A nanobody against Rab-34

The surface that the nanobody covered on Rab-34, a small GTPase of the Ras family, was built mainly from helices and the loops beside them. It mixed charged and polar side chains with nonpolar ones. The structures and binding effects described here were computed estimates, and experiments would be needed to confirm them.

Target sequence: MNILAPVRRDRVLAELPQCLKKEAALHVRKDFHPRVTCACQEHRTGTVGFKISKVIVVGDLSVGKTCLINRFCKDTFDKNYKATIGVDFEMERFEVLGVPFSLQLWDTAGQERFKCIASTYYRGAQAIIIVFNLNDVASLEHTKQWLTDALKENDPSNVLLFLVGSKKDLSTPAQYSLMEKDALKVAQEIKAEYWAVSSLTGENVREFFFRVAALTFEANVLADVEKSGARHIADVVRINSDDKNLYLTASKKKATCCP

Starting nanobody: QVQLVESGGGLVQAGGSLRLSCAASGSIDSILLAGWYRQAPGKQRELVATIYIDGDTEYADSVKGRFTISRDNAKNTVYLQMNSLKPEDTAVYYCRHYIFVGYRVKEYWGQGTQVTVSS

The two are predicted to dock like this:
Amino acid sequence: MNILAPVRRDRVLAELPQCLKKEAALHVRKDFHPRVTCACQEHRTGTVGFKISKVIVVGDLSVGKTCLINRFCKDTFDKNYKATIGVDFEMERFEVLGVPFSLQLWDTAGQERFKCIASTYYRGAQAIIIVFNLNDVASLEHTKQWLTDALKENDPSNVLLFLVGSKKDLSTPAQYSLMEKDALKVAQEIKAEYWAVSSLTGENVREFFFRVAALTFEANVLADVEKSGARHIADVVRINSDDKNLYLTASKKKATCCP
Amino acid sequence: QVQLVESGGGLVQAGGSLRLSCAASGSIDSILLAGWYRQAPGKQRELVATIYIDGDTEYADSVKGRFTISRDNAKNTVYLQMNSLKPEDTAVYYCRHYIFVGYRVKEYWGQGTQVTVSS
């Protein structure tokens, strides 16, 4: 084999998965940002870099963080390796717009009972998934504290925020509707994308993590494009303009990176 | 466009008090976290105090018990109450906030306000 085994067919992404609720979504586009698409097309003609995004999963002890991760990631990491070093993370391989990508999911399971979550769990996160129990208002109320704890070890500027309600299978439709109103308010306050899932039934679990993977990939590639632009200041300044009419005044607009 | 403007600096005797203010102007959504830094002549800029979205606070050891950070979300203003001032507190004080602009978080710095504590 050349270098890597093929990713699972269901882990090949060509479009952005939809958000659950437009009222609390990081964005509602159905397509990747045009600059991301262009950059990925250019990579298909040459050596493709491997990309990883670290995602931390936080929330009260009983909200089912480990179950959520395991429902999605089953058999994606060497259990012997994880058990040997005592590190609770899973790796999921994707191919996004033809580019290999890995989602690294860090689980704080068991650490919160000691009131000490190691800084290495938090550092370097590109996304924070805050999990609450859809049937436990207190777990929703703790969301800002969990966010605060995670932010103490991260640069807030480039971190994507997700608010995830677990155990949806335990809610009646009426109970869910009431909790959803409160959860959307919290998600809007902290500028997080809201999701509701059930690890028991699998409802929305795959869709959620595909959305996380796609959005963290997009953010990762956009950051790379901005770095490359800084090294080529003259060309990138004209390409990275917000004014569509700068296309007429510059030889290398954003369109130069698209076929 | 967001701008941070510090005020409240000045000259004060050792043991005195000052209250610094950092007002955010422009169209902002909310302040995710806010903080104060200081830089004494010839030294590196150091963190003094931070206040988070949940109201939790952190302080440098050198100012614990003497300084209090607070925020007024209605005025988009963050305060630093500085009590029992020492000559070692002499520095330019900068506010630095992470502010939501839509669903993006951006870092903003004020231009600084001088605090001078005479012995």
């Amino acid at each position: 084999m050349n270098i890597l085994a093929p990713v699972r067919r269901d882990r090949v992404l060509a479009e952005l998965p939809q958000c659950l609720k437009k009222e609390a979504a990081l964005h509602v586009r159905k397509d990747f940002h045009p600059r991301v698409t262009c950059a990925c097309q250019e990579h298909r003609t040459g050596t493709v870099g491997f990309k990883i995004s670290k995602v931390i999963v936080v929330g009260d002890l009983s909200v089912g963080k480990t179950c959520l991760i395991n429902r999605f990631c089953k058999d994606t990491f060497d259990k012997n390796y994880k058990a040997t070093i005592g590190v609770d993370f899973e790796m999921e391989r994707f191919e996004v717009l033809g580019v290999p990508f890995s989602l690294q999911l860090w689980d704080t399971a068991g650490q919160e009972r000691f009131k000490c979550i190691a800084s290495t769990y938090y550092r370097g996160a590109q996304a924070i998934i805050i999990v609450f129990n859809l049937n436990d208002v207190a777990s929703l109320e703790h969301t800002k504290q969990w966010l605060t704890d995670a932010l103490k070890e991260n640069d807030p500027s480039n971190v994507l925020l997700f608010l995830v309600g677990s155990k949806k299978d335990l809610s009646t439709p009426a109970q869910y509707s009431l909790m959803e109103k409160d959860a959307l308010k919290v998600a809007q306050e902290i500028k997080a994308e809201y999701w509701a899932v059930s690890s028991l039934t699998g409802e929305n679990v795959r869709e959620f993590f595909f959305r996380v993977a796609a959005l963290t990939f997009e953010a990762n590639v956009l950051a790379d494009v901005e770095k490359s632009g800084a090294r080529h200041i003259a060309d990138v300044v004209r390409i990275n303009s917000d004014d569509k009419n700068l296309y007429l005044t510059a030889s290398k607009k954003k369109a130069t990176c698209c076929p | 466009q967001v701008q941070l403007v510090e005020s409240g600096g000045g000259l004060v005797q050792a043991g005195g008090s000052l209250r610094l203010s950092c007002a955010a102007s422009g169209s902002i959504d909310s302040i995710l976290l806010a903080g104060w830094y200081r830089q004494a002549p010839g030294k590196q800029r150091e963190l003094v105090a931070t206040i988070y979205i949940d109201g939790d606070t952190e302080y440098a050891d050198s100012v614990k018990g003497r300084f209090t950070i607070s925020r007024d979300n209605a005025k988009n203003t963050v305060y630093l109450q500085m009590n029992s001032l020492k000559p070692e507190d002499t520095a330019v004080y900068y506010c630095r906030h992470y502010i939501f602009v839509g669903y993006r978080v951006k870092e903003y710095w004020g231009q600084g306000t001088q605090v001078t504590v005479s012995s």

Residues were numbered sequentially along each chain, without an antibody numbering scheme. In the starting model, the binder's CDR2 loop lay along the target helix carrying K144, Q145, T148 and K152. CDR1 reached target L151 and K191, while CDR3 met the target around P156, I190 and K191, and also near L26. Each step made one or two mutations in the template, meaning the best design up to that point, and was compared with it.

In step 1, when Y52F in CDR2 and F100I in CDR3 were introduced together, the predicted complex was weaker. Binder Y52 had rested against target T148 and K152, and F100 against target I190 and K191. One mutation removed a hydroxyl and the other replaced a flat ring with a smaller, branched side chain. The variant could not be placed reliably on the target, and either mutation might have been responsible. The starting design remained the template.

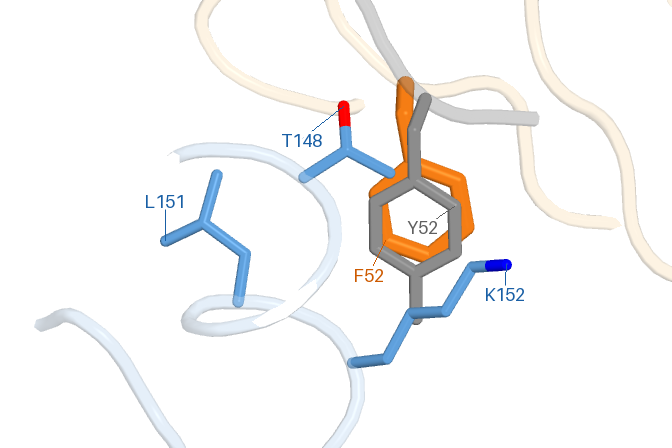
Y52F beside target T148, L151 and K152, with the old side chain in gray, the new one in orange and target residues in blue. In every panel, a dashed line is a polar contact in that particular model; a bond that most other predictions lack is treated as absent in the text.

In step 2, the CDR3 variant Y98S lost to the template on predicted affinity. The tyrosine had lain against target P156, and aromatic rings often stack well on proline. Serine kept a hydroxyl but lacked the ring and its reach, which may explain why no dependable binding mode emerged. The mutation was dropped.

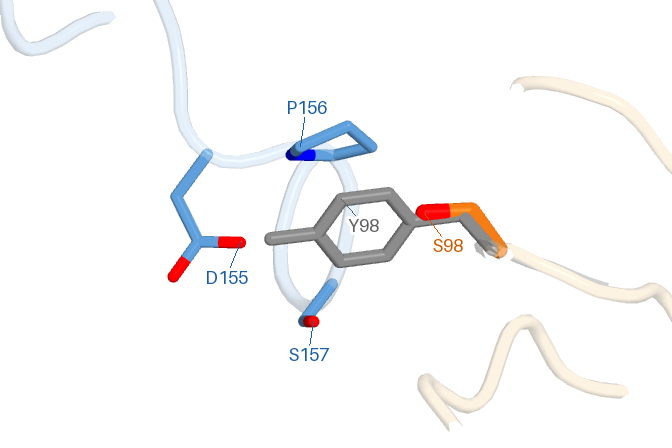
Y98S laid onto the template's pose, near target D155, P156 and S157.

In step 3, with D29L in CDR1, predicted binding went down. The aspartate had touched target K191 and formed a salt bridge with it. Leucine could offer nonpolar contact to the lysine's carbon chain but nothing to its charge, so the lost pairing was a plausible cause. The variant's position on the target was uncertain, and D29 stayed.

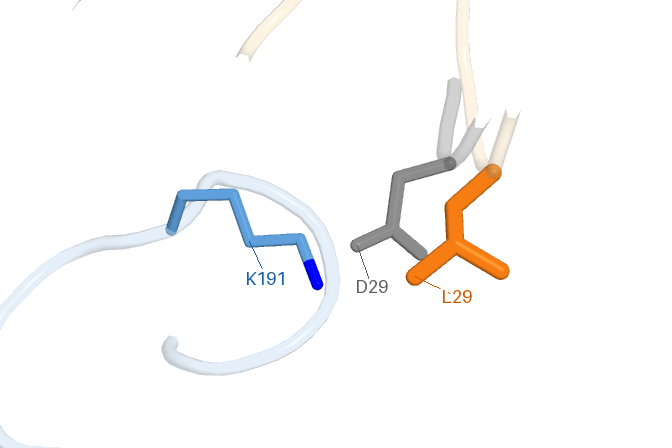
D29L laid onto the template's pose, near target K191.

In step 4, Y98A gave a weaker modelled complex, again without a trustworthy placement. Alanine left only a methyl group where the ring had met target P156. Since a small polar residue and a small nonpolar one had both fallen short, the missing ring seemed to matter more than the polarity of its replacement. Y98 was retained.

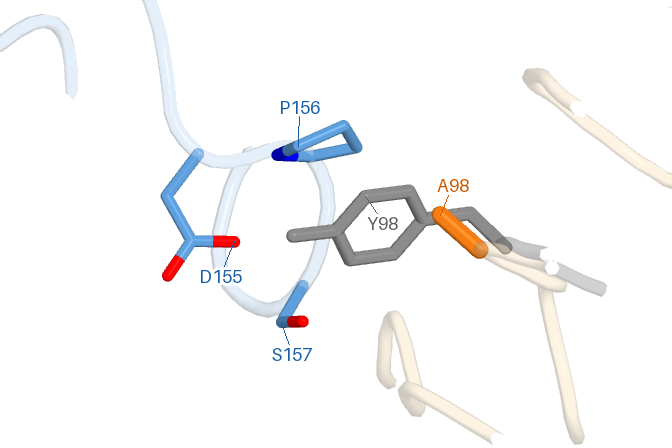
Y98A laid onto the template's pose, near target D155, P156 and S157.

In step 5, the CDR3 variant E107R fell behind the template on computed affinity. The glutamate had only grazed target S157, so there was little direct contact to lose. Arginine reversed the charge and added length, and the variant had no well-defined position on the target. The contacts did not explain this result, and the mutation was set aside.

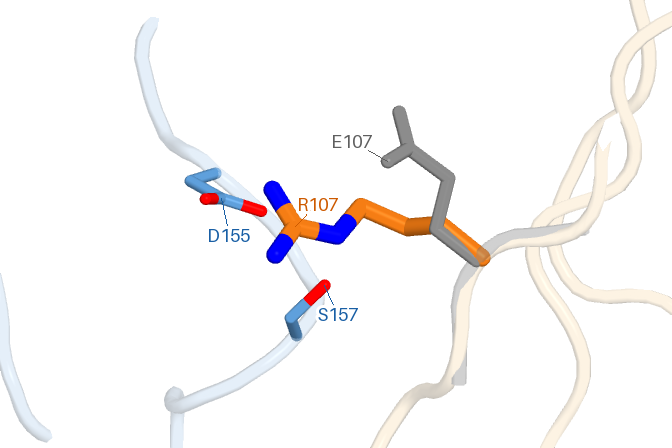
E107R laid onto the template's pose, near target D155 and S157.

In step 6, the effect of I53K in CDR2 was to lower predicted binding. The isoleucine had leaned on target K144. A lysine there would have brought a positive charge close to another, and repulsion was a reasonable guess, although the modelled arrangement was too uncertain to show it. I53 was kept.

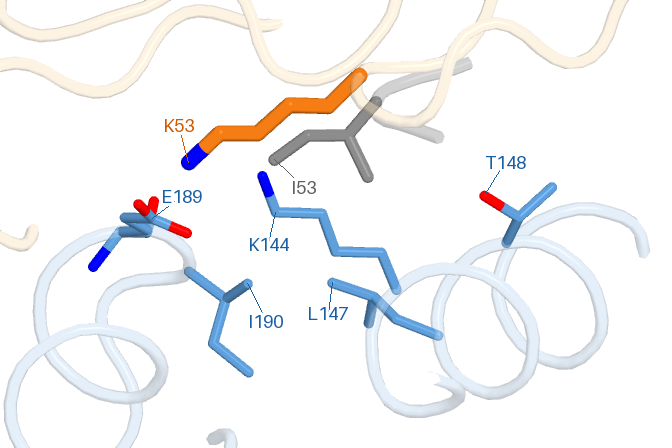
I53K laid onto the template's pose, near target K144, T148 and E189.

In step 7, when Y52D was introduced, the computed complex was weaker and its geometry unreliable. An aspartate might have been expected to suit target K152, but it was much shorter than the ring that had spanned T148 and K152. A possible charge pair apparently could not replace that broad contact, and the template was unchanged.

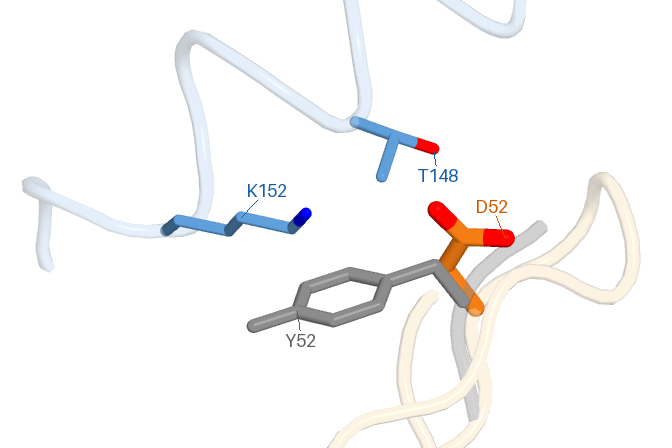
Y52D laid onto the template's pose, near target T148 and K152.

In step 8, the variant combining Y52S and Y98K lost on predicted affinity. It gave up the ring against target T148 and K152 along with the ring against target P156, and no convincing placement was found. The two effects could not be separated, though the result agreed with the earlier single replacements of these tyrosines. Neither mutation went forward.

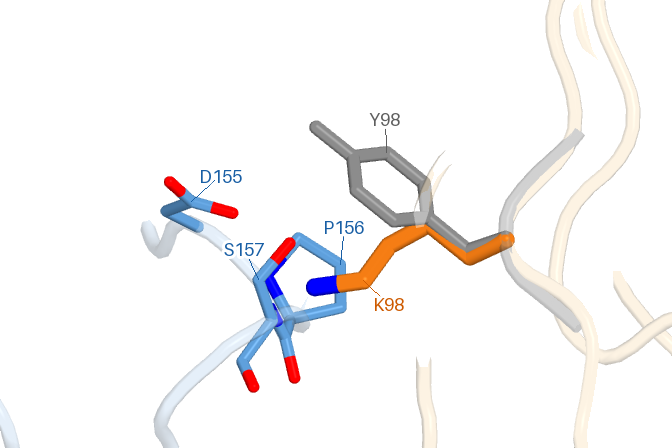
Y98K, from the double variant, laid onto the template's pose near target D155, P156 and S157.

In step 9, with F100W, predicted binding went up. Tryptophan met the same target residues as phenylalanine had, I190 and K191. Its larger ring system probably covered more of the isoleucine and of the lysine's carbon chain, improving an existing contact. This variant became the template.

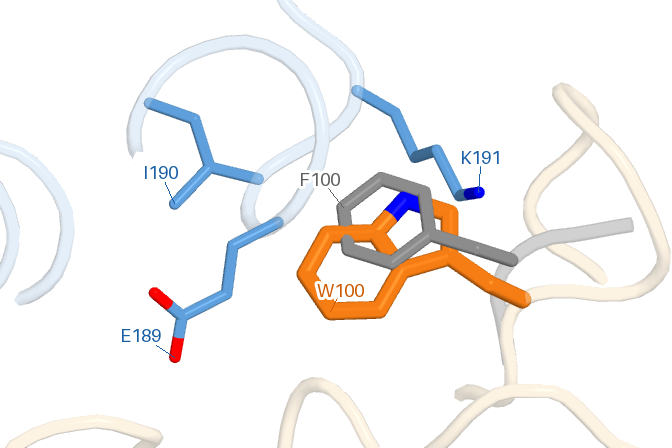
F100W beside target E189, I190 and K191.

In step 10, introducing E58Y in CDR2 made the modelled complex far weaker. The glutamate had lain against target K152 and formed a salt bridge with it. Tyrosine removed the negative charge and added bulk, and the variant could no longer be positioned with any certainty. As at binder position 29, a target lysine seemed to prefer its acidic partner, and E58 stayed.

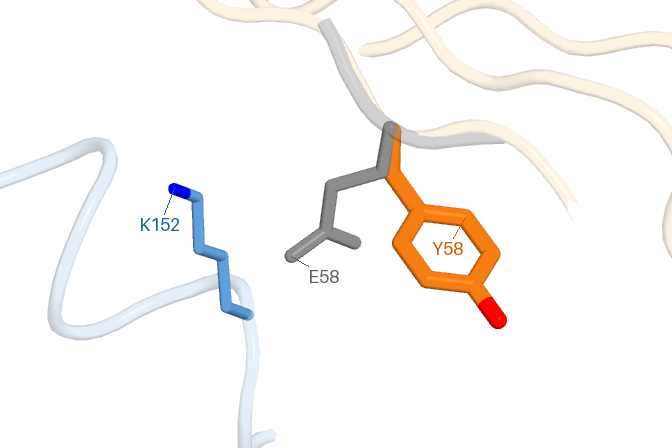
E58Y laid onto the template's pose, near target K152.

In step 11, the CDR2 variant D54Y beat the template on predicted affinity. The aspartate had contacted target K144, Q145 and T148, with a hydrogen bond to T148. Tyrosine kept K144 but reached across to target E189 and I190, and hydrogen bonded to E189. Spanning two helical segments of the target was the likely advantage.

Other contacts adjusted too. Binder D56 lost a salt bridge to target K152 but gained a hydrogen bond to Q145 and contact with T148. Binder L32 picked up target P156, while binder I53 left target K144. D54Y joined F100W in the template.

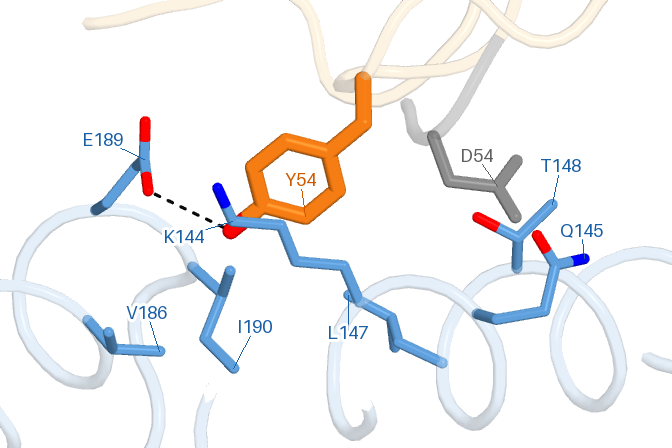
D54Y among target K144, Q145, T148, E189 and I190.

In step 12, V105W in CDR3 sent predicted binding sharply up. Valine had touched target P156 and S157, whereas tryptophan lay against P156 and K191, plausibly because its broad ring could reach both the proline and the lysine's chain. The whole binder shifted, with W100 losing target L161 and I190, and Y103 losing target L26. The gain might therefore have reflected the new seating as well as the ring itself. V105W was carried forward.

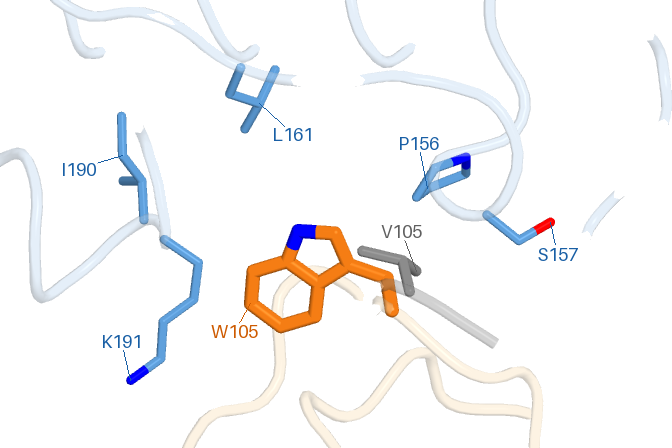
V105W among target P156, S157, L161, I190 and K191.

In step 13, when D56E in CDR2 and E107G in CDR3 were introduced together, the predicted complex was tighter. Binder E56 kept the hydrogen bond to target Q145 and the contact with T148. Probably thanks to its extra methylene, it also restored the salt bridge to target K152, although it came close to the like charge of target D149. Binder L33 regained contact with target L151. Position 107 had no lasting contact before or after, so D56E offered the more visible explanation, but neither mutation was tested alone. Both entered the template.

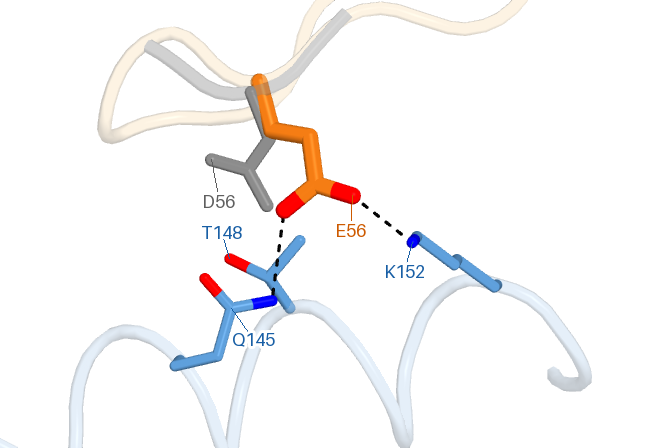
D56E beside target Q145, T148 and K152.

In step 14, the CDR3 variant Y103S roughly tied with the template on computed affinity. Y103 had touched the target in the starting design, but by now it made no persistent contact, and neither did serine. Removing a ring seemed to cost little once that ring had left the interface. The template kept Y103.

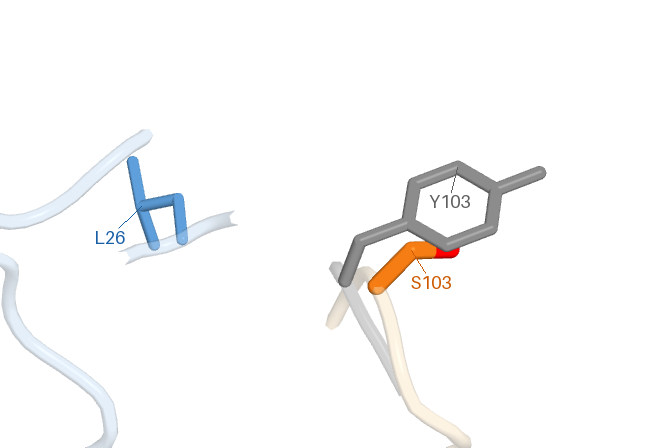
Y103S, shown with target L26.

In step 15, with Y54N, predicted binding went down. Asparagine hydrogen bonded to target Q145 and T148 and rested against T148, much like the original aspartate. It gave up the tyrosine's contacts with target K144, E189 and I190, including the hydrogen bond to E189. Both short polar residues had thus done worse than tyrosine, suggesting that reach mattered more here than local hydrogen bonds. Y54 stayed.

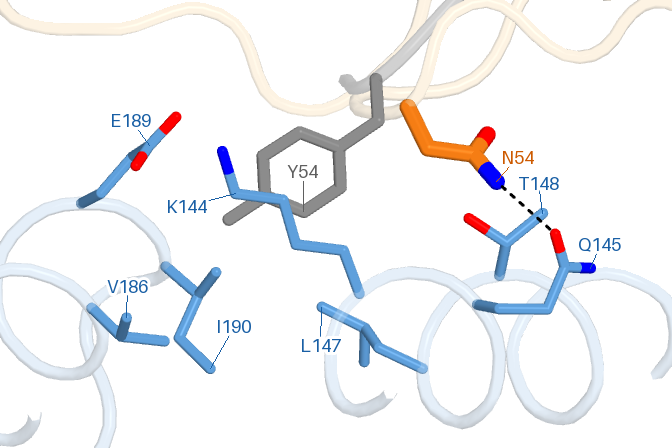
Y54N among target K144, Q145, T148, E189 and I190.

In step 16, introducing Y52R made the computed complex far weaker. The tyrosine had by then covered target T148, L151 and K152, but arginine held only T148, and binder L33 also lost target L151. Arginine's charge may have been unwelcome beside K152. Since the negative aspartate had also lost ground, however, the likelier common cause was the missing aromatic ring. Y52 was retained.

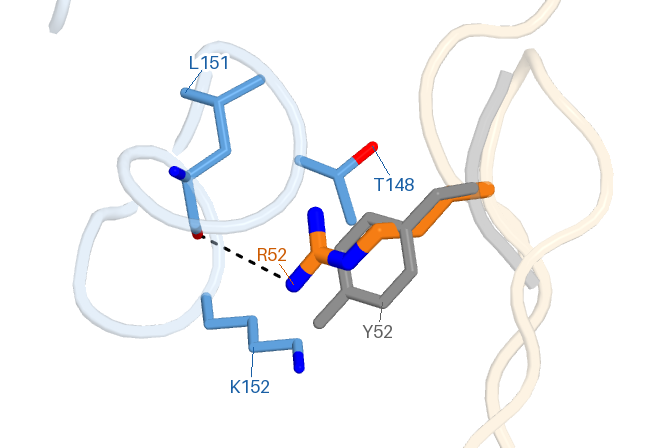
Y52R beside target T148, L151 and K152.

The best design overall was the template from step 13, carrying D54Y, D56E, F100W, V105W and E107G. It was predicted to bind far better than the starting nanobody, and its interface was modelled with confidence.

Final nanobody: QVQLVESGGGLVQAGGSLRLSCAASGSIDSILLAGWYRQAPGKQRELVATIYIYGETEYADSVKGRFTISRDNAKNTVYLQMNSLKPEDTAVYYCRHYIWVGYRWKGYWGQGTQVTVSS

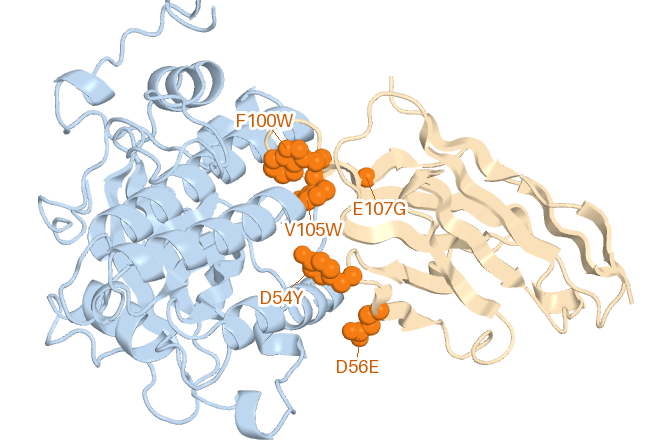
The whole final complex, with the target in pale blue, the binder in pale orange and side chains that differ from the start as orange spheres.

The predictions favored a binder that covered this target's nonpolar surfaces with large rings. Tyrosine suited binder position 52, over target T148, L151 and K152, and position 54, where it reached from target K144 to E189 and I190. Binder Y98 lay against target P156 and in the final model also hydrogen bonded to D155. Tryptophan was favored at binder position 100, against target K191, and at 105, between target P156 and K191. Binder L32 and L33 added nonpolar contact with target L151 and P156.

The predictions also favored acidic partners for target lysines, with binder D29 facing K191 and binder E58 facing K152. Binder E56 joined the pairing with K152, though its benefit was seen only together with E107G. Binder position 103 tolerated a small side chain. The changes to avoid were small or charged residues in place of the tyrosines at binder positions 52 and 98, short polar residues at 54, loss of the acids at 29 and 58, and lysine at 53 or arginine at 107.